The starting design is a 94-residue minibinder that lays its third and fourth helices against a mostly helical patch of its target, a Dabb family protein from Clostridia.

Target sequence: MIRHIVLFRIRDEFKDEIPQLVKNFYGMKGKIEGMLDLEAGQDVLHSERSYDLALITVFDSMASFQAYQTHPVHMPVKKRMHEVRSASVACDYEF

Starting binder sequence: LLEAIQKLIDELKKAGDNPGDQQEIANLITELMGKAAEFAKKVNAEDREWLEFFIEMLELYRKKIPLPQDDRDELLEFVSSGKEQVKAMMIAHS

The predicted pose of the binder on its target:
């Protein structure tokens, strides 16, 4: 299995949109073949090193994760994240 | 179309932060977007919709140039996934 973790910083002018961005992530749940789990949430600590929200997804295989990158359910969500984010970092591990 | 995707993949694997590499990425994205748009005219509505999203994502990356290493890695993953989808699309609709 693959766990895909992404942390996002959101541009100041779009920070009020973060709750909707989290809802958009949950809107993918159950609609993508090979995605076993999805969790997302807004940061509550607000420290200098904090990012603004996280997405955690689990895939049954590397092949399923690679297909996710251009999945038609995912691409509109990815597009909005690219429009509003100022930074992202990721970690992908096998388990 | 597949050739244009491959050219971009190859450039992303070797590109650095210098302005010349960044301009070549921009040129290859522009070429790829044009090829994808032409292919979109020849496919069914579902595949056309996918190609339109693919083109929109490519434009977002192009607007961000110069791309730092993390964004180049993400773009490489994205276009590599797109290459496999286009290959499947060409086989299924040939």
């Amino acid at each position: 299995m693959i766990r895909h973790i992404v942390l996002f910083r959101i541009r100041d002018e779009f920070k009020d949109e973060i709750p909707q961005l989290v809802k958009n992530f949950y809107g993918m749940k159950g609609k993508i073949e090979g995605m076993l789990d999805l969790e997302a949430g807004q940061d509550v600590l607000h420290s200098e090193r904090s990012y603004d929200l996280a997405l955690i997804t689990v895939f049954d295989s590397m092949a399923s994760f690679q297909a996710y990158q251009t999945h038609p359910v995912h691409m509109p969500v990815k597009k909005r994240m690219h429009e509003v984010r100022s930074a992202s970092v990721a970690c992908d591990y096998e388990f | 179309l597949l050739e244009a995707i491959q050219k971009l993949i190859d450039e992303l694997k070797k590109a650095g932060d210098n302005p010349g590499d960044q301009q070549e990425i921009a040129n290859l994205i522009t070429e790829l977007m044009g090829k994808a748009a032409e292919f979109a005219k020849k496919v069914n509505a579902e595949d056309r919709e996918w190609l339109e999203f693919f083109i929109e994502m490519l434009e977002l990356y192009r607007k961000k140039i110069p791309l730092p290493q993390d964004d180049r890695d993400e773009l490489l993953e994205f276009v590599s996934s797109g290459k496999e989808q286009v290959k499947a699309m060409m086989i299924a609709h040939s």

All structures and binding effects described here are computed predictions, not laboratory measurements.

On binder helix 3, Trp50, Phe53, Glu56, Met57, Leu60 and Tyr61 cover the target from Thr70 to His82, and Lys64 lies near the target's Arg85. On helix 4, Asp71 and Glu74 form salt bridges with that arginine, Phe78 rests on target Thr70, Met75 and Lys78, and Ser81 hydrogen-bonds to target Gln66 and Thr70. Every swap below is in the binder.

## Mutant 1

The swaps are p.Asn44Ser, in a loop with no steady target contact, and p.Trp50Phe. Trp50 lies against target Thr70 and Met75 and hydrogen-bonds to the Thr70 backbone. Predicted binding is reduced relative to the start. The binder cannot be placed reliably, so phenylalanine's inability to donate that bond is only a possible cause.

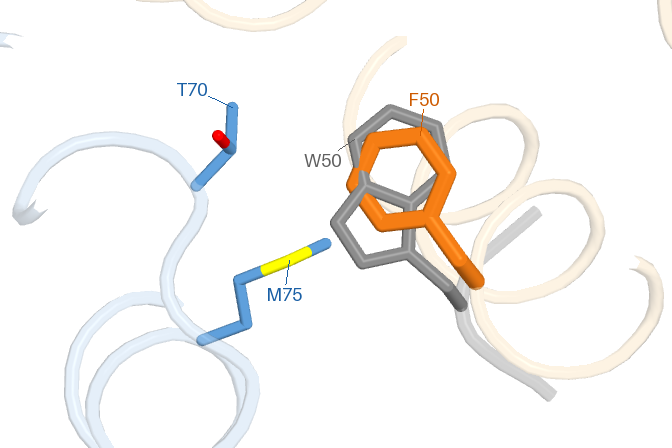
The p.Trp50Phe swap beside target Thr70 and Met75, with the old side chain gray, the new one orange and target residues blue. Dashes in these pictures mark polar contacts in a single prediction; a bond that most other predictions lack is treated as absent in the text.

## Mutant 2

Here p.Trp50Phe is paired with p.Glu77Lys, at a helix 4 residue that only grazes target Gln69. The modelled interaction gets weaker, again without a dependable pose. Suspicion falls on the shared loss of tryptophan, though neither mutant isolates it.

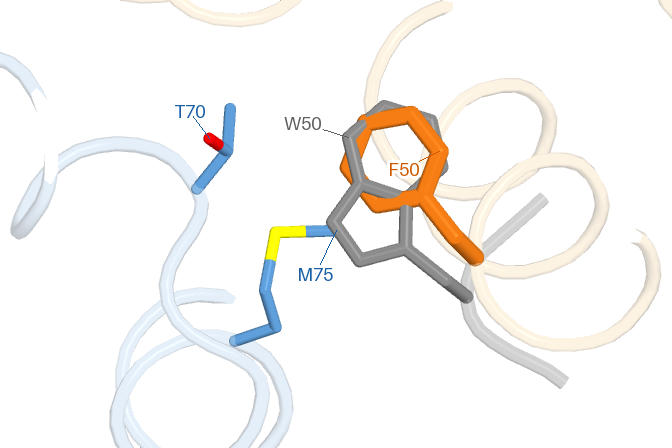
The p.Trp50Phe swap with target Thr70 and Met75.

## Mutant 3

The swap p.Phe53Leu replaces a ring resting on target Met75 and Pro76. Predicted binding is greatly improved, and this becomes the running best. Leu53 meets target Pro72 and Met75, while binder Phe54 reaches target Thr70 and binder Met57 trades target His82 for Met75. The smaller side chain probably lets helix 3 settle more snugly.

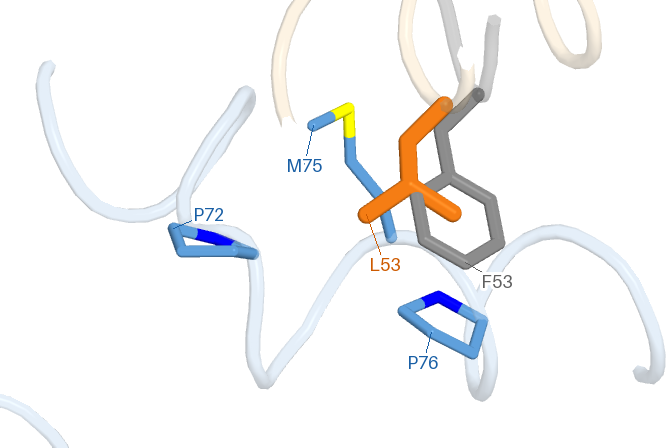
The p.Phe53Leu swap with target Pro72, Met75 and Pro76.

## Mutant 4

In p.Met57Trp, the outgoing methionine touches target Met75, Lys78 and Lys79. The modelled interface deteriorates sharply. Tryptophan keeps those partners, adds target His82 and hydrogen-bonds to the Met75 backbone. However, binder Phe54 leaves target Thr70, binder Tyr61 loses its hydrogen bond to His82, and binder Glu74 loses its salt bridge to Lys78. The bulky ring seems to gain contacts at its neighbours' expense.

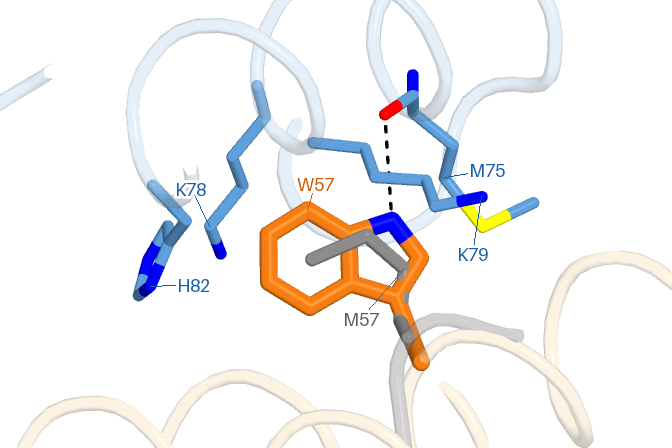
The p.Met57Trp swap with target Met75, Lys78, Lys79 and His82.

## Mutant 5

This mutant combines p.Leu53Tyr and p.Glu56Gln. In the running best, Leu53 touches target Pro72 and Met75, and Glu56 forms a salt bridge with target Lys79. Predicted binding is much reduced. Tyr53 shifts onto target Met75, Pro76 and Lys79, and Gln56 touches that lysine without pairing charges. Binder Phe54 and Met57 lose the contacts gained with leucine, hinting that a ring unseats the helix.

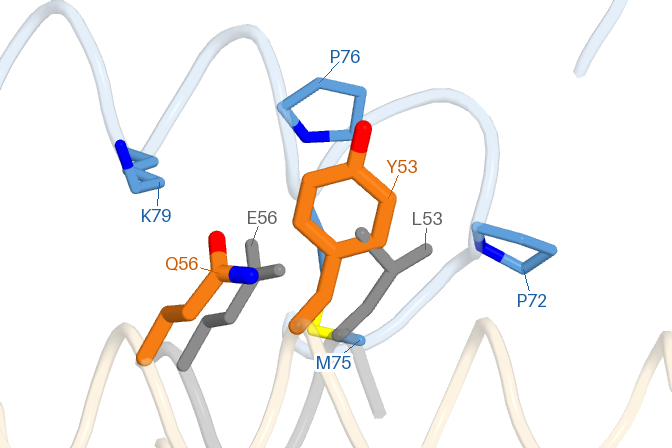
The p.Leu53Tyr and p.Glu56Gln swaps with target Pro72, Met75, Pro76 and Lys79.

## Mutant 6

With p.Leu53Met, an unbranched chain replaces the leucine on target Pro72 and Met75. Predicted binding is essentially unchanged, and leucine stays. Methionine keeps both partners and adds target Pro76, although binder Glu56 loses its salt bridge and binder Met57 leaves Met75. A flexible nonpolar chain appears acceptable here.

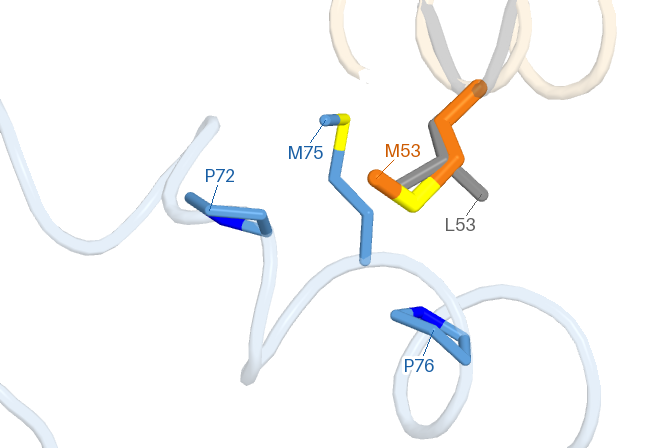
The p.Leu53Met swap with target Pro72, Met75 and Pro76.

## Mutant 7

The swap p.Lys64Gly removes a positive charge near target Arg85, and p.Asp70Asn alters a helix 4 residue with no lasting target contact. The modelled interaction gets stronger, and both swaps join the running best. Gly64 has no steady partner, Asn70 hydrogen-bonds to the backbone of target Ser88, and binder Leu60 reaches target Glu83, while the Glu56 salt bridge lapses. Relief of repulsion, the new hydrogen bond or both may be responsible.

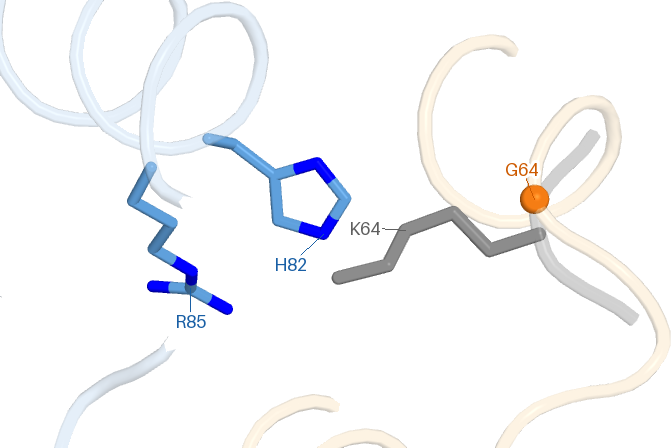
The p.Lys64Gly swap with target His82 and Arg85.

## Mutant 8

Helix 3 receives p.Glu56Tyr and p.Leu60Glu. Glu56 now only brushes target Lys79, whereas Leu60 lies across target Lys79, His82 and Glu83. The pair is predicted to weaken binding considerably. Tyr56 hydrogen-bonds to Lys79, but Glu60 retains packing only on that lysine and sits near the negative Glu83. Repulsion and lost nonpolar contact plausibly outweigh the new bond.

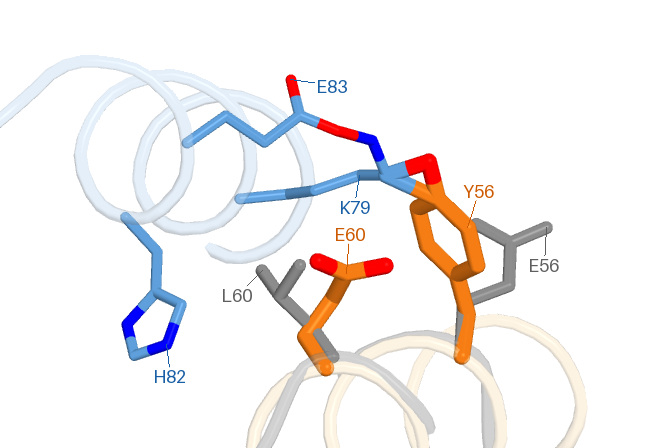
The p.Leu60Glu and p.Glu56Tyr swaps with target Lys79, His82 and Glu83.

## Mutant 9

Here p.Leu53Asp replaces the leucine on target Pro72 and Met75, and p.Asp71Gly replaces a salt-bridge partner of target Arg85. Predicted binding is strongly reduced, and no trustworthy pose emerges. A charge on a nonpolar patch, a missing ion pair and a helix-loosening glycine could each contribute.

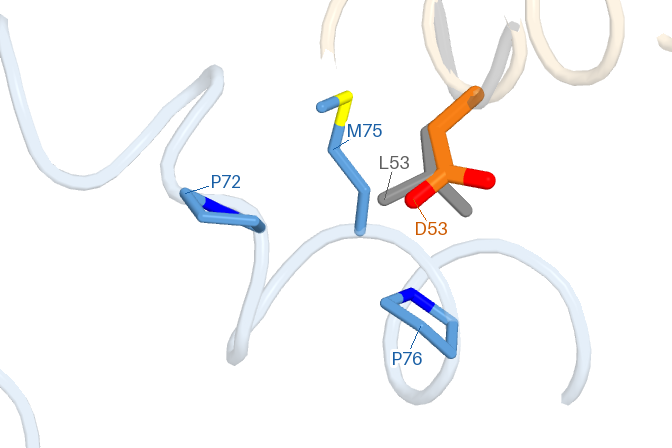
The p.Leu53Asp swap, laid onto the earlier design's pose, with target Pro72, Met75 and Pro76.

## Mutant 10

The swap p.Glu74Tyr changes the helix 4 glutamate that bridges target Lys78 and Arg85. It is expected to hurt binding. Tyrosine merely skims target Arg85, Ser88 and Val89, and binder Phe78 loses touch with Lys78. A neutral ring is probably a poor substitute for an acid between positive charges.

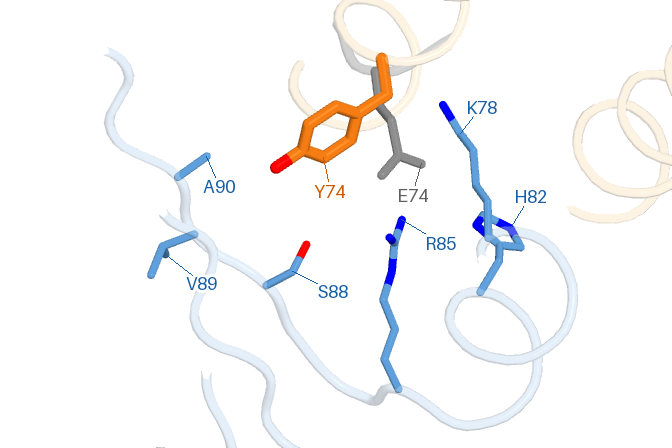
The p.Glu74Tyr swap with target Lys78, His82, Arg85, Ser88, Val89 and Ala90.

## Mutant 11

In p.Trp50Tyr, the original ring covers target Thr70 and Met75 and bonds to the Thr70 backbone. The modelled interface deteriorates. Tyrosine touches both residues and still hydrogen-bonds to Thr70, though no longer to its backbone. Ring size or the placement of that bond may matter.

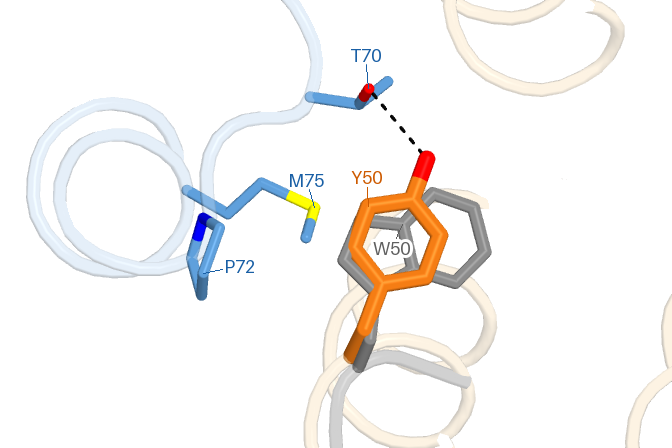
The p.Trp50Tyr swap with target Thr70, Pro72 and Met75.

## Mutant 12

Now p.Trp50Phe comes alone, replacing the same tryptophan on target Thr70 and Met75. Predicted binding is reduced. Phenylalanine keeps the packing without the hydrogen bond, and binder Met57 slips off Met75. Together with the tyrosine result, this suggests that tryptophan's broad ring and backbone bond suit the site.

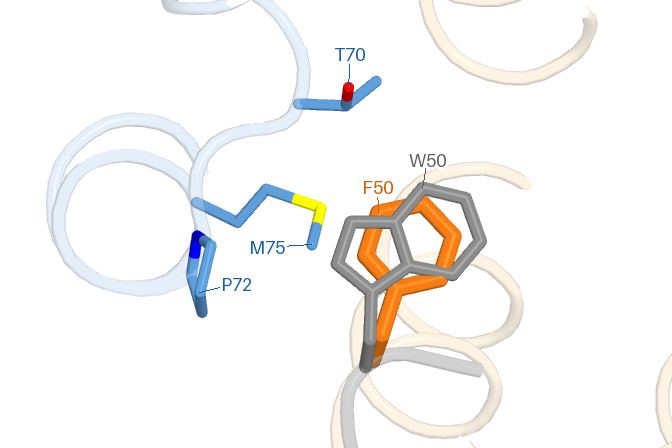
The p.Trp50Phe swap with target Thr70, Pro72 and Met75.

## Mutant 13

The swaps are p.Tyr61His, at a helix 3 ring leaning on target His82, and p.Glu74Phe, at the acid paired with target Lys78 and Arg85. The modelled interaction gets far weaker. His61 scarcely reaches His82, and Phe74 only grazes target Arg85 and Ser88. Target Thr70 also loses binder Phe54 and its backbone bond to binder Ser81. The missing salt bridges likely matter, but the swaps' shares cannot be separated.

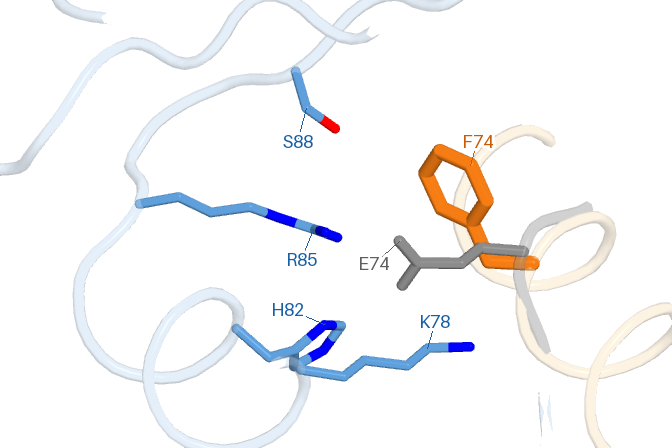
The p.Glu74Phe swap with target Lys78, His82, Arg85 and Ser88.

## Mutant 14

On its own, p.Leu53Tyr replaces the leucine against target Pro72 and Met75. It is predicted to weaken binding greatly. Tyrosine sits on target Met75 and Pro76, as the starting phenylalanine does, and binder Phe54 and Met57 lose target Thr70 and Met75, respectively. This supports the idea that a ring here props the helix away.

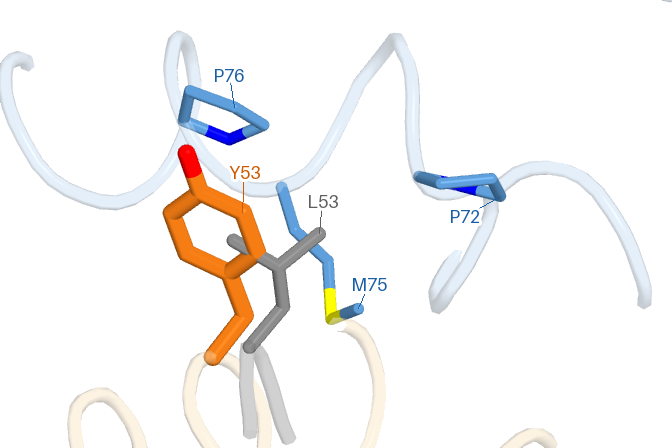
The p.Leu53Tyr swap with target Pro72, Met75 and Pro76.

## Mutant 15

The swap p.Asp71Glu lengthens a helix 4 acid paired with target Arg85. Predicted binding is about the same, so aspartate stays. The salt bridge persists, suggesting that either length can deliver the charge.

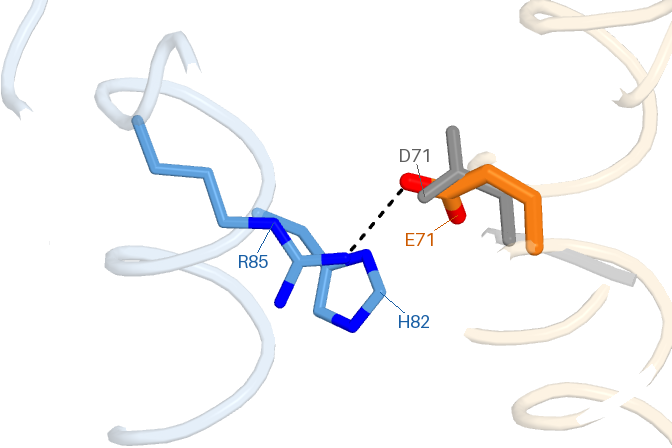
The p.Asp71Glu swap with target His82 and Arg85.

## Mutant 16

This mutant combines p.Glu56Gln and p.Met57Ile. Glu56 hardly meets target Lys79, while Met57 rests on target Met75, Lys78 and Lys79. The modelled interface improves, and both swaps are kept. Gln56 lies against Lys79, Ile57 retains methionine's partners, and binder Tyr61 gains packing and a hydrogen bond with Lys78. Binder Leu53 trades target Pro72 for Pro76. The compact isoleucine may fit better, but neither swap is tested alone.

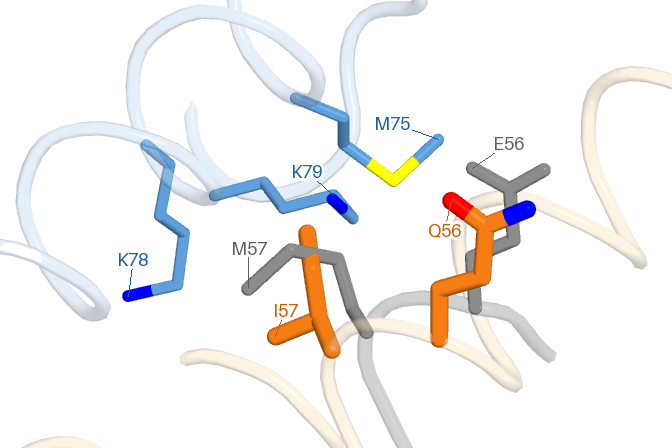
The p.Met57Ile and p.Glu56Gln swaps with target Met75, Lys78 and Lys79.

## The final design

Mutant 16 is the overall best, with predicted binding greatly improved over the start. It carries p.Phe53Leu, p.Glu56Gln, p.Met57Ile, p.Lys64Gly and p.Asp70Asn.

Final binder sequence: LLEAIQKLIDELKKAGDNPGDQQEIANLITELMGKAAEFAKKVNAEDREWLELFIQILELYRKGIPLPQNDRDELLEFVSSGKEQVKAMMIAHS

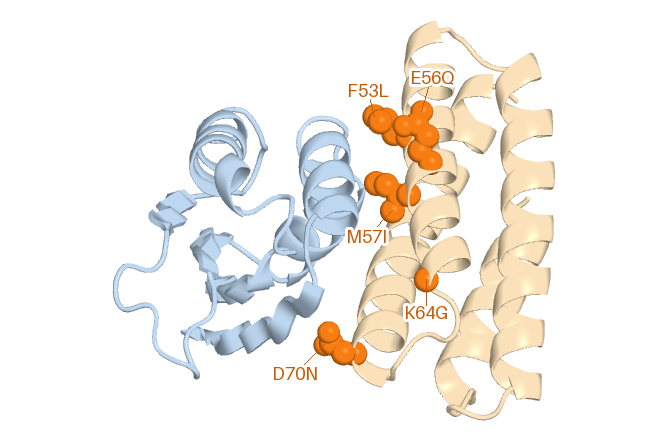
The final complex, with the target pale blue, the binder pale orange and side chains that differ from the start as orange spheres.

## What the predictions favor

Around target Thr70 and Met75, the predictions favor well-fitted nonpolar side chains: tryptophan at binder position 50, leucine or methionine at 53, and isoleucine or methionine at 57. Binder Phe54, Phe78 and Ser81 also line this patch but are never varied. Near target Lys79 and His82, the favored design presents Gln56, Leu60 and Tyr61, each tested only in paired swaps.

Toward target Arg85, the predictions favor acids at binder positions 71 and 74, along with the combination of Gly64 and Asn70. They disfavor smaller rings at 50, rings at 53 or 74, and tryptophan at 57. Paired swaps suggest, less firmly, avoiding an acid at 53 or 60 and a positive charge at 64. Overall, the models appear to prefer a side chain that preserves its neighbours' contacts to a bulkier one that only adds its own.